Interface edits in a nanobody designed against a GIY-YIG domain-containing protein

The target was a GIY-YIG domain-containing protein from unclassified Candidatus Aminicenantes.

Target sequence: MMGFTRWGYYFYGPFSDLDELSDTPGVYVLLCEIGKNILDVGESENVRARVKNHERSDCWRENCFGAIIYSVTYILDEEERRELEKRIRESERVACGER

Starting nanobody, numbered sequentially along the chain: QVQLVESGGGLVQAGASLRLSCAASGSSLNSPAALMGWYRQAPGKQRELVAAIFYEVGNSNYADSVKGRFTISRDRAKNMVYLQMNSLKPEDTAVYYCNFDLNQRGRKEESWGQGTQVTVSS

All structures and binding outcomes described here were computed predictions, and none was measured in the laboratory.

1. The first candidate carried histidine in place of Asn61 in the nanobody's CDR2 and asparagine in place of Arg105 in CDR3. Predicted affinity was higher than for the starting design. His61 lay against target Leu76, as asparagine had. Position 105 kept its backbone hydrogen bond to target Asp23 but exchanged a salt bridge with target Asp19 for a hydrogen bond to target Arg48. Next to it, nanobody Gln104 settled against target Ser22, forming hydrogen bonds with that residue and the backbone of target Leu21. A shorter side chain at 105 may have let the loop sit closer, although neither edit was tested alone. This candidate became the parent sequence.

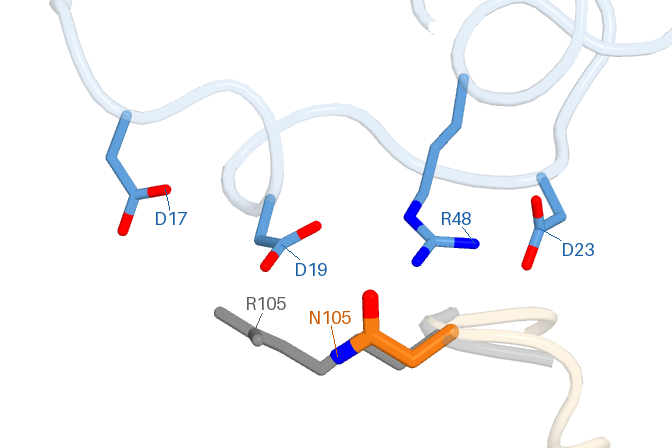
Asparagine (orange) in place of nanobody Arg105 (gray), with target Asp17, Asp19, Asp23 and Arg48 in blue. These views use one predicted model apiece and draw its polar contacts as dashes; the text goes by what most predictions agree on, which may be fewer bonds.

2. Aspartate in place of Val57, in CDR2, was predicted to destabilize the complex greatly. Valine had rested against target Tyr10, whereas the candidate could not be placed reliably on the target. A carboxylate is costly to strip of water and probably suited this aromatic surface poorly.

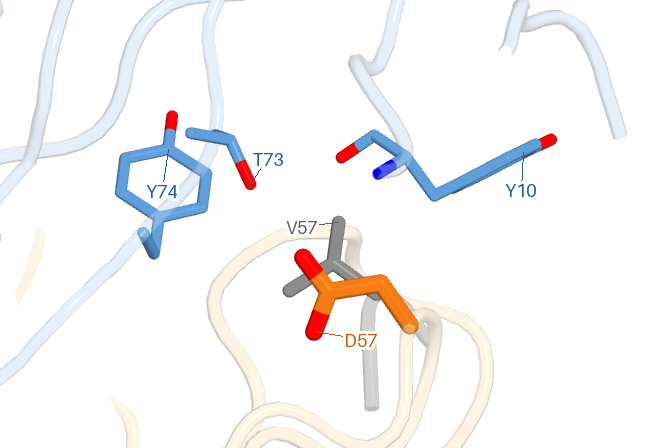
Aspartate in place of Val57, overlaid on the parent pose beside target Tyr10, Thr73 and Tyr74.

3. With tryptophan in place of Phe54, in CDR2, the nanobody was predicted to bind far worse. The phenyl ring had nestled among target Thr24, Tyr74, Ile75 and Leu76, and no dependable binding mode emerged for its replacement. Tryptophan preserved aromatic character, but its larger ring system may not have fitted the space.

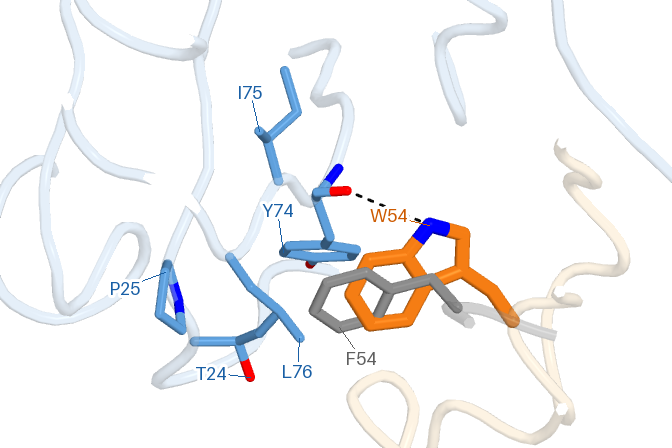
Tryptophan in place of Phe54, with target Thr24, Pro25, Tyr74, Ile75 and Leu76.

4. Tyrosine in place of Val57 made the modelled interface deteriorate sharply. The new ring touched target Tyr12 as well as Tyr10, but nanobody Asn59 lost its contact with target Tyr9, and nanobody Gln104 lost its hydrogen bond to the target Leu21 backbone. The added bulk may have displaced CDR2, costing more than the wider contact offered.

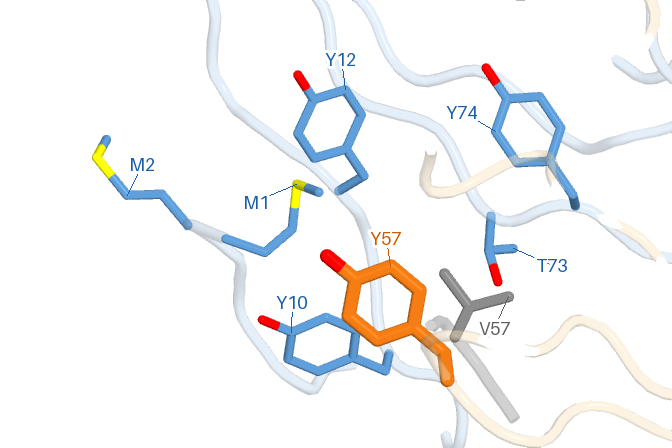
Tyrosine in place of Val57, with target Tyr10, Tyr12, Thr73 and Tyr74 among the residues drawn.

5. Glutamine in place of Asn103, in CDR3, left predicted affinity about the same. Asparagine had pressed against target Asp23 and bonded to its backbone through both side chain and main chain. Glutamine retained only the backbone hydrogen bond to target Thr24, while nanobody Gln104 lost its packing against target Ser22 and its bond to target Leu21. The contacts did not explain why these losses cost so little. The parent sequence was retained.

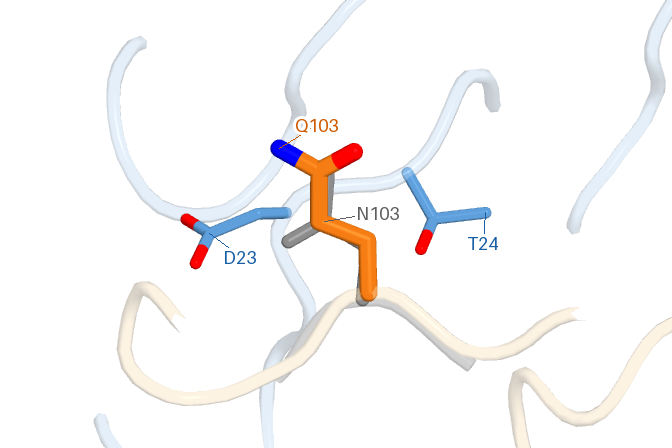
Glutamine in place of Asn103, beside target Asp23 and Thr24.

6. The next candidate combined threonine in place of Val57 with histidine in place of Asn103, and its predicted affinity was much lower. Its position on the target was too uncertain to assign contacts. Threonine brought a hydroxyl to the nonpolar contact with target Tyr10, while histidine put a ring where an amide had bonded to target Asp23. Either edit, or both, could have been responsible.

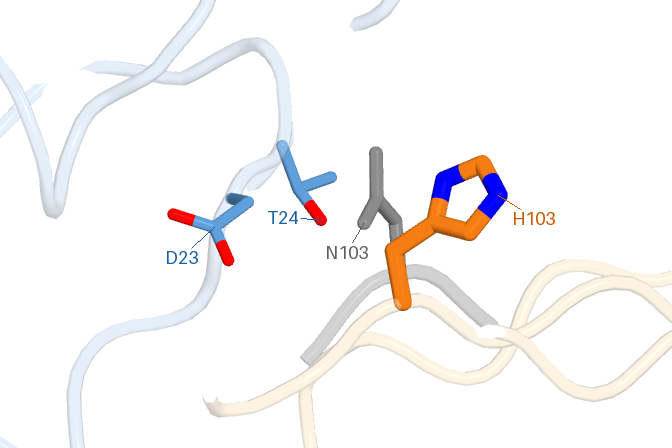
Histidine in place of Asn103, superimposed on the parent pose with target Asp23 and Thr24.

7. Leucine in place of Phe54, together with aspartate in place of Asn103, was predicted to destabilize the complex severely. No trustworthy arrangement of the chains was found. Leucine removed the flat ring that had met target Thr24 and Tyr74 through Leu76, and aspartate introduced negative charge beside target Asp23. Poorer packing and charge repulsion were both plausible causes, which this candidate could not separate.

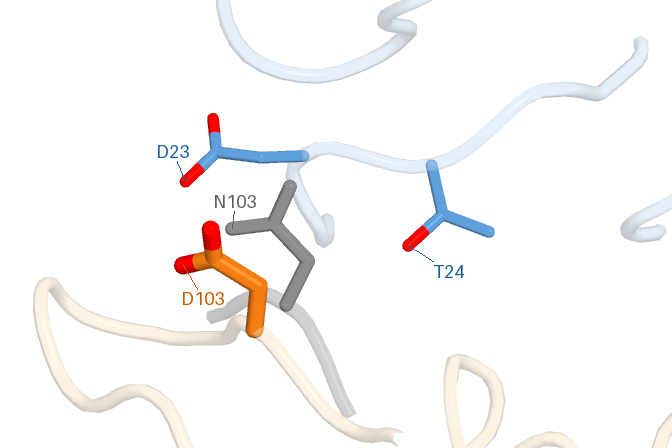
Aspartate in place of Asn103, overlaid on the parent pose near target Asp23 and Thr24.

8. CDR1 received proline in place of Ala33 and tyrosine in place of Leu35. The candidate was predicted to bind far worse, and its docking was unresolved. In the parent sequence, Ala33 had tucked against target Thr24 and Tyr74, and Leu35 against target Leu76. Proline may have distorted the backbone, or tyrosine may have crowded an aliphatic contact.

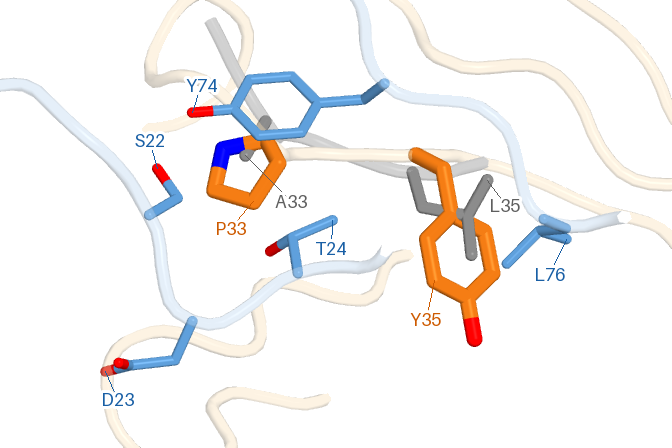
Proline in place of Ala33 and tyrosine in place of Leu35, set on the parent pose with target Thr24, Tyr74, Leu76 and nearby residues.

9. With tyrosine in place of Asn59, in CDR2, and leucine in place of Asn103, predicted affinity fell steeply. The candidate had no well-defined placement. Asn59 had lain against target Tyr9 and Ile75 while hydrogen bonding to target Thr73 and the target Tyr74 backbone. Both edits thus removed small amides that engaged the target's main chain, a role that neither replacement was likely to fill.

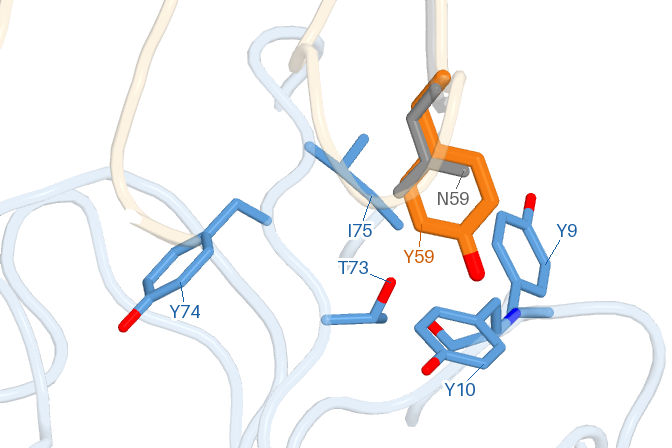
Tyrosine in place of Asn59, drawn on the parent pose with target Tyr9, Tyr10, Thr73, Tyr74 and Ile75.

10. Glutamine in place of Asn59 was paired with serine in place of Asn105, and the modelled interface deteriorated markedly. Gln59 only grazed the target residues that asparagine had engaged. Ser105 kept the backbone hydrogen bond to target Asp23 but lacked the bond to target Arg48. Elsewhere, nanobody Val57 gained contact with target Tyr12, and nanobody Gln104 lost its bond to target Leu21. The loosened contacts at 59 suggested that side-chain length mattered there, although serine may have contributed to the decline.

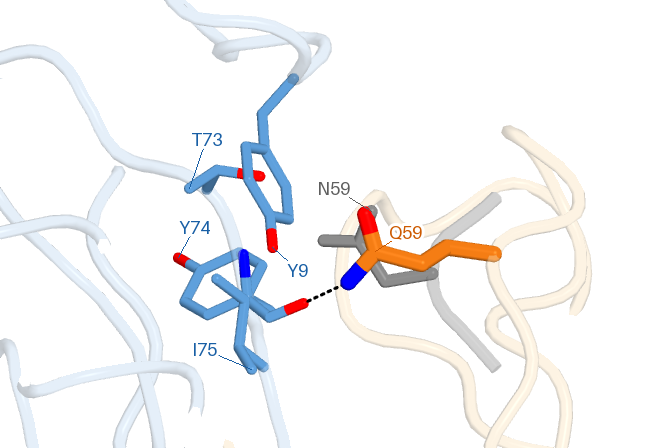
Glutamine in place of Asn59, with target Tyr9, Thr73, Tyr74 and Ile75.

11. A candidate with leucine in place of Asn59 and histidine in place of Asn105 was predicted to bind much worse. It yielded no reliable complex. Leucine is close to asparagine in size, but its side chain cannot hydrogen bond to target Thr73 or Tyr74. That loss was a likely cause, though histidine could also have disturbed CDR3 near target Asp23.

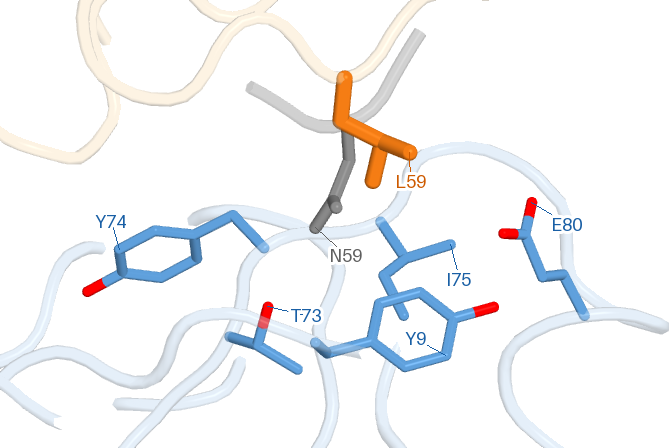
Leucine in place of Asn59, with target Tyr9, Thr73, Tyr74, Ile75 and Glu80.

12. Isoleucine in place of Val57 was predicted to stabilize the complex. It preserved the contact with target Tyr10 and also reached target Thr73 and Tyr74, although nanobody Gln104 lost its bond to the target Leu21 backbone. Isoleucine keeps valine's nonpolar, beta-branched shape and adds a carbon, which probably filled spare room without the bulk of tyrosine or the charge of aspartate. This candidate became the parent sequence.

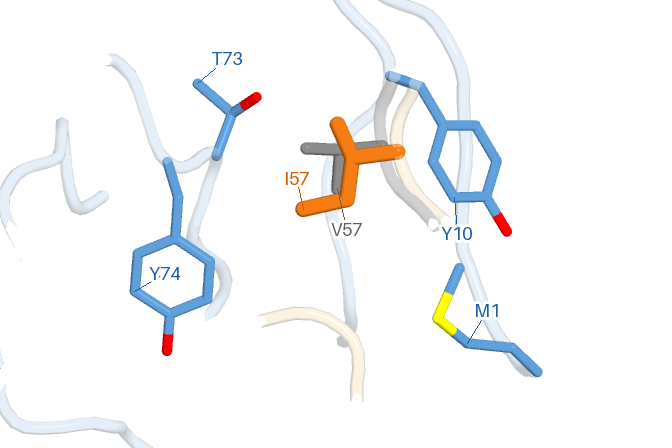
Isoleucine in place of Val57, with target Met1, Tyr10, Thr73 and Tyr74.

13. Aspartate in place of Asn59 gave far lower predicted affinity than the new parent sequence. Asparagine had touched target Tyr9 and bonded to target Thr73 and Tyr74, but the candidate's binding mode was uncertain. Because the two side chains are nearly identical in shape, this single edit pointed to a need for the amide's hydrogen bond donor, an intolerance of negative charge, or both.

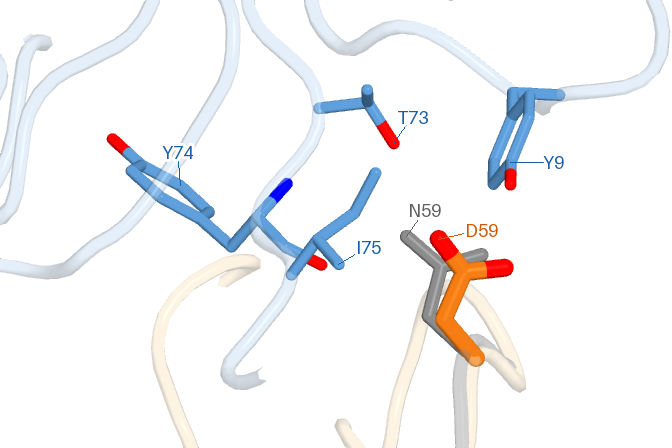
Aspartate in place of Asn59, superimposed on the parent pose with target Tyr9, Thr73, Tyr74 and Ile75.

14. Leucine in place of Phe54, this time alone, was predicted to destabilize the complex greatly. The nanobody could no longer be positioned with confidence against target Thr24 and Tyr74 through Leu76. Taken with the tryptophan result, this suggested that the site required the size and flatness of a phenyl ring as well as hydrophobicity. The same edit may have been enough to account for candidate 7.

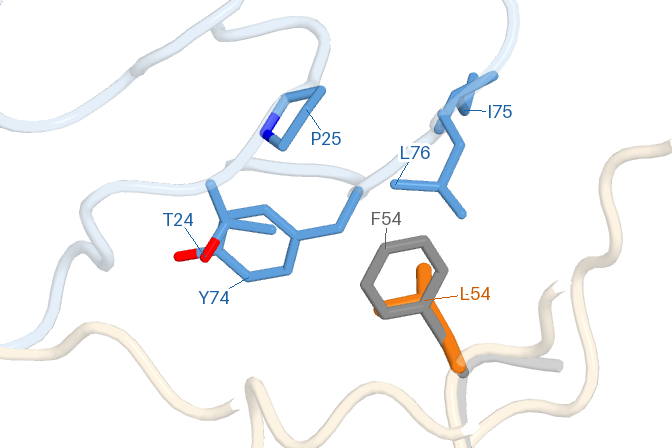
Leucine in place of Phe54, with target Thr24, Pro25, Tyr74, Ile75 and Leu76.

15. With methionine in place of Ala33 and leucine in place of Ile57, the modelled interface deteriorated severely. Met33 still met target Tyr74 but touched target Ser22 instead of Thr24, while Leu57 kept target Tyr10 and Tyr74 and lost Thr73. In CDR3, backbone hydrogen bonds disappeared from Asn103 to target Thr24, and from Asn105 and Gly106 to target Asp23. The longer methionine may have pushed that loop away, but leucine's different branching could also have mattered.

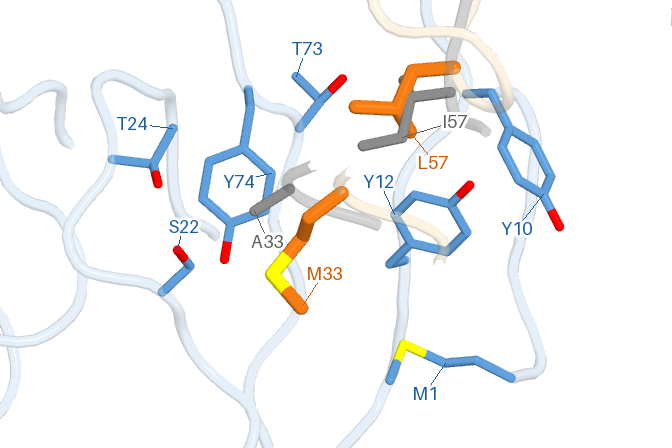
Leucine in place of Ile57 and methionine in place of Ala33, with target residues including Tyr10, Ser22, Thr24, Thr73 and Tyr74.

16. Tryptophan in place of both Asn59 and Asn105 made predicted affinity much lower, and no credible placement was obtained. An indole at 59 probably could not reproduce the close hydrogen bonds to target Thr73 and Tyr74. Position 105 by now engaged only target Asp23, through a backbone hydrogen bond, and its share in the outcome was unknown.

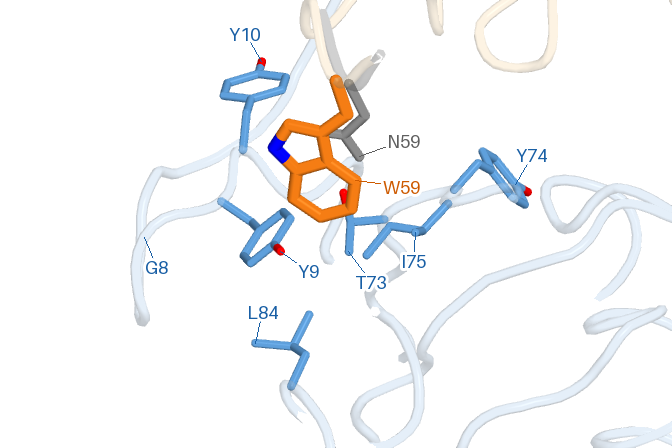
Tryptophan in place of Asn59, overlaid on the parent pose with target Tyr9, Thr73, Tyr74, Ile75 and neighbouring residues.

The best design was candidate 12, with histidine in place of Asn61, asparagine in place of Arg105 and isoleucine in place of Val57. It was predicted to bind far better than the starting nanobody, and its interface was modelled with confidence.

Final sequence: QVQLVESGGGLVQAGASLRLSCAASGSSLNSPAALMGWYRQAPGKQRELVAAIFYEIGNSHYADSVKGRFTISRDRAKNMVYLQMNSLKPEDTAVYYCNFDLNQNGRKEESWGQGTQVTVSS

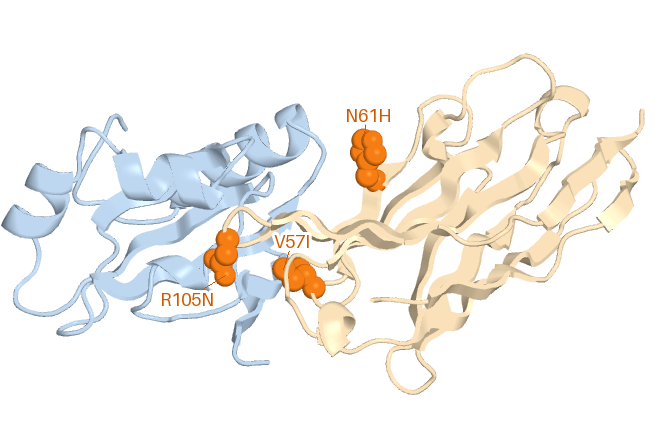
The final complex, with the target in pale blue, the nanobody in pale orange and the side chains that differ from the start as orange spheres.

The predictions favored a closely fitted CDR2 against target Tyr9, Tyr10 and Thr73 through Leu76. This meant a phenyl ring at 54, a nonpolar beta-branched side chain at 57, preferably isoleucine, and a short, neutral amide at 59. In CDR1, small Ala33 and aliphatic Leu35 extended the packing, though neither was edited alone. CDR3 held target Asp23 and Thr24 mainly through backbone hydrogen bonds and accepted asparagine or glutamine at 103. Nanobody His61 and Asn105 were favored as a pair. The clearest edits to avoid were negative charge at 57 or 59, a bulky aromatic at 57, and leucine or tryptophan at 54. Every candidate that replaced Asn59 was predicted to bind far worse.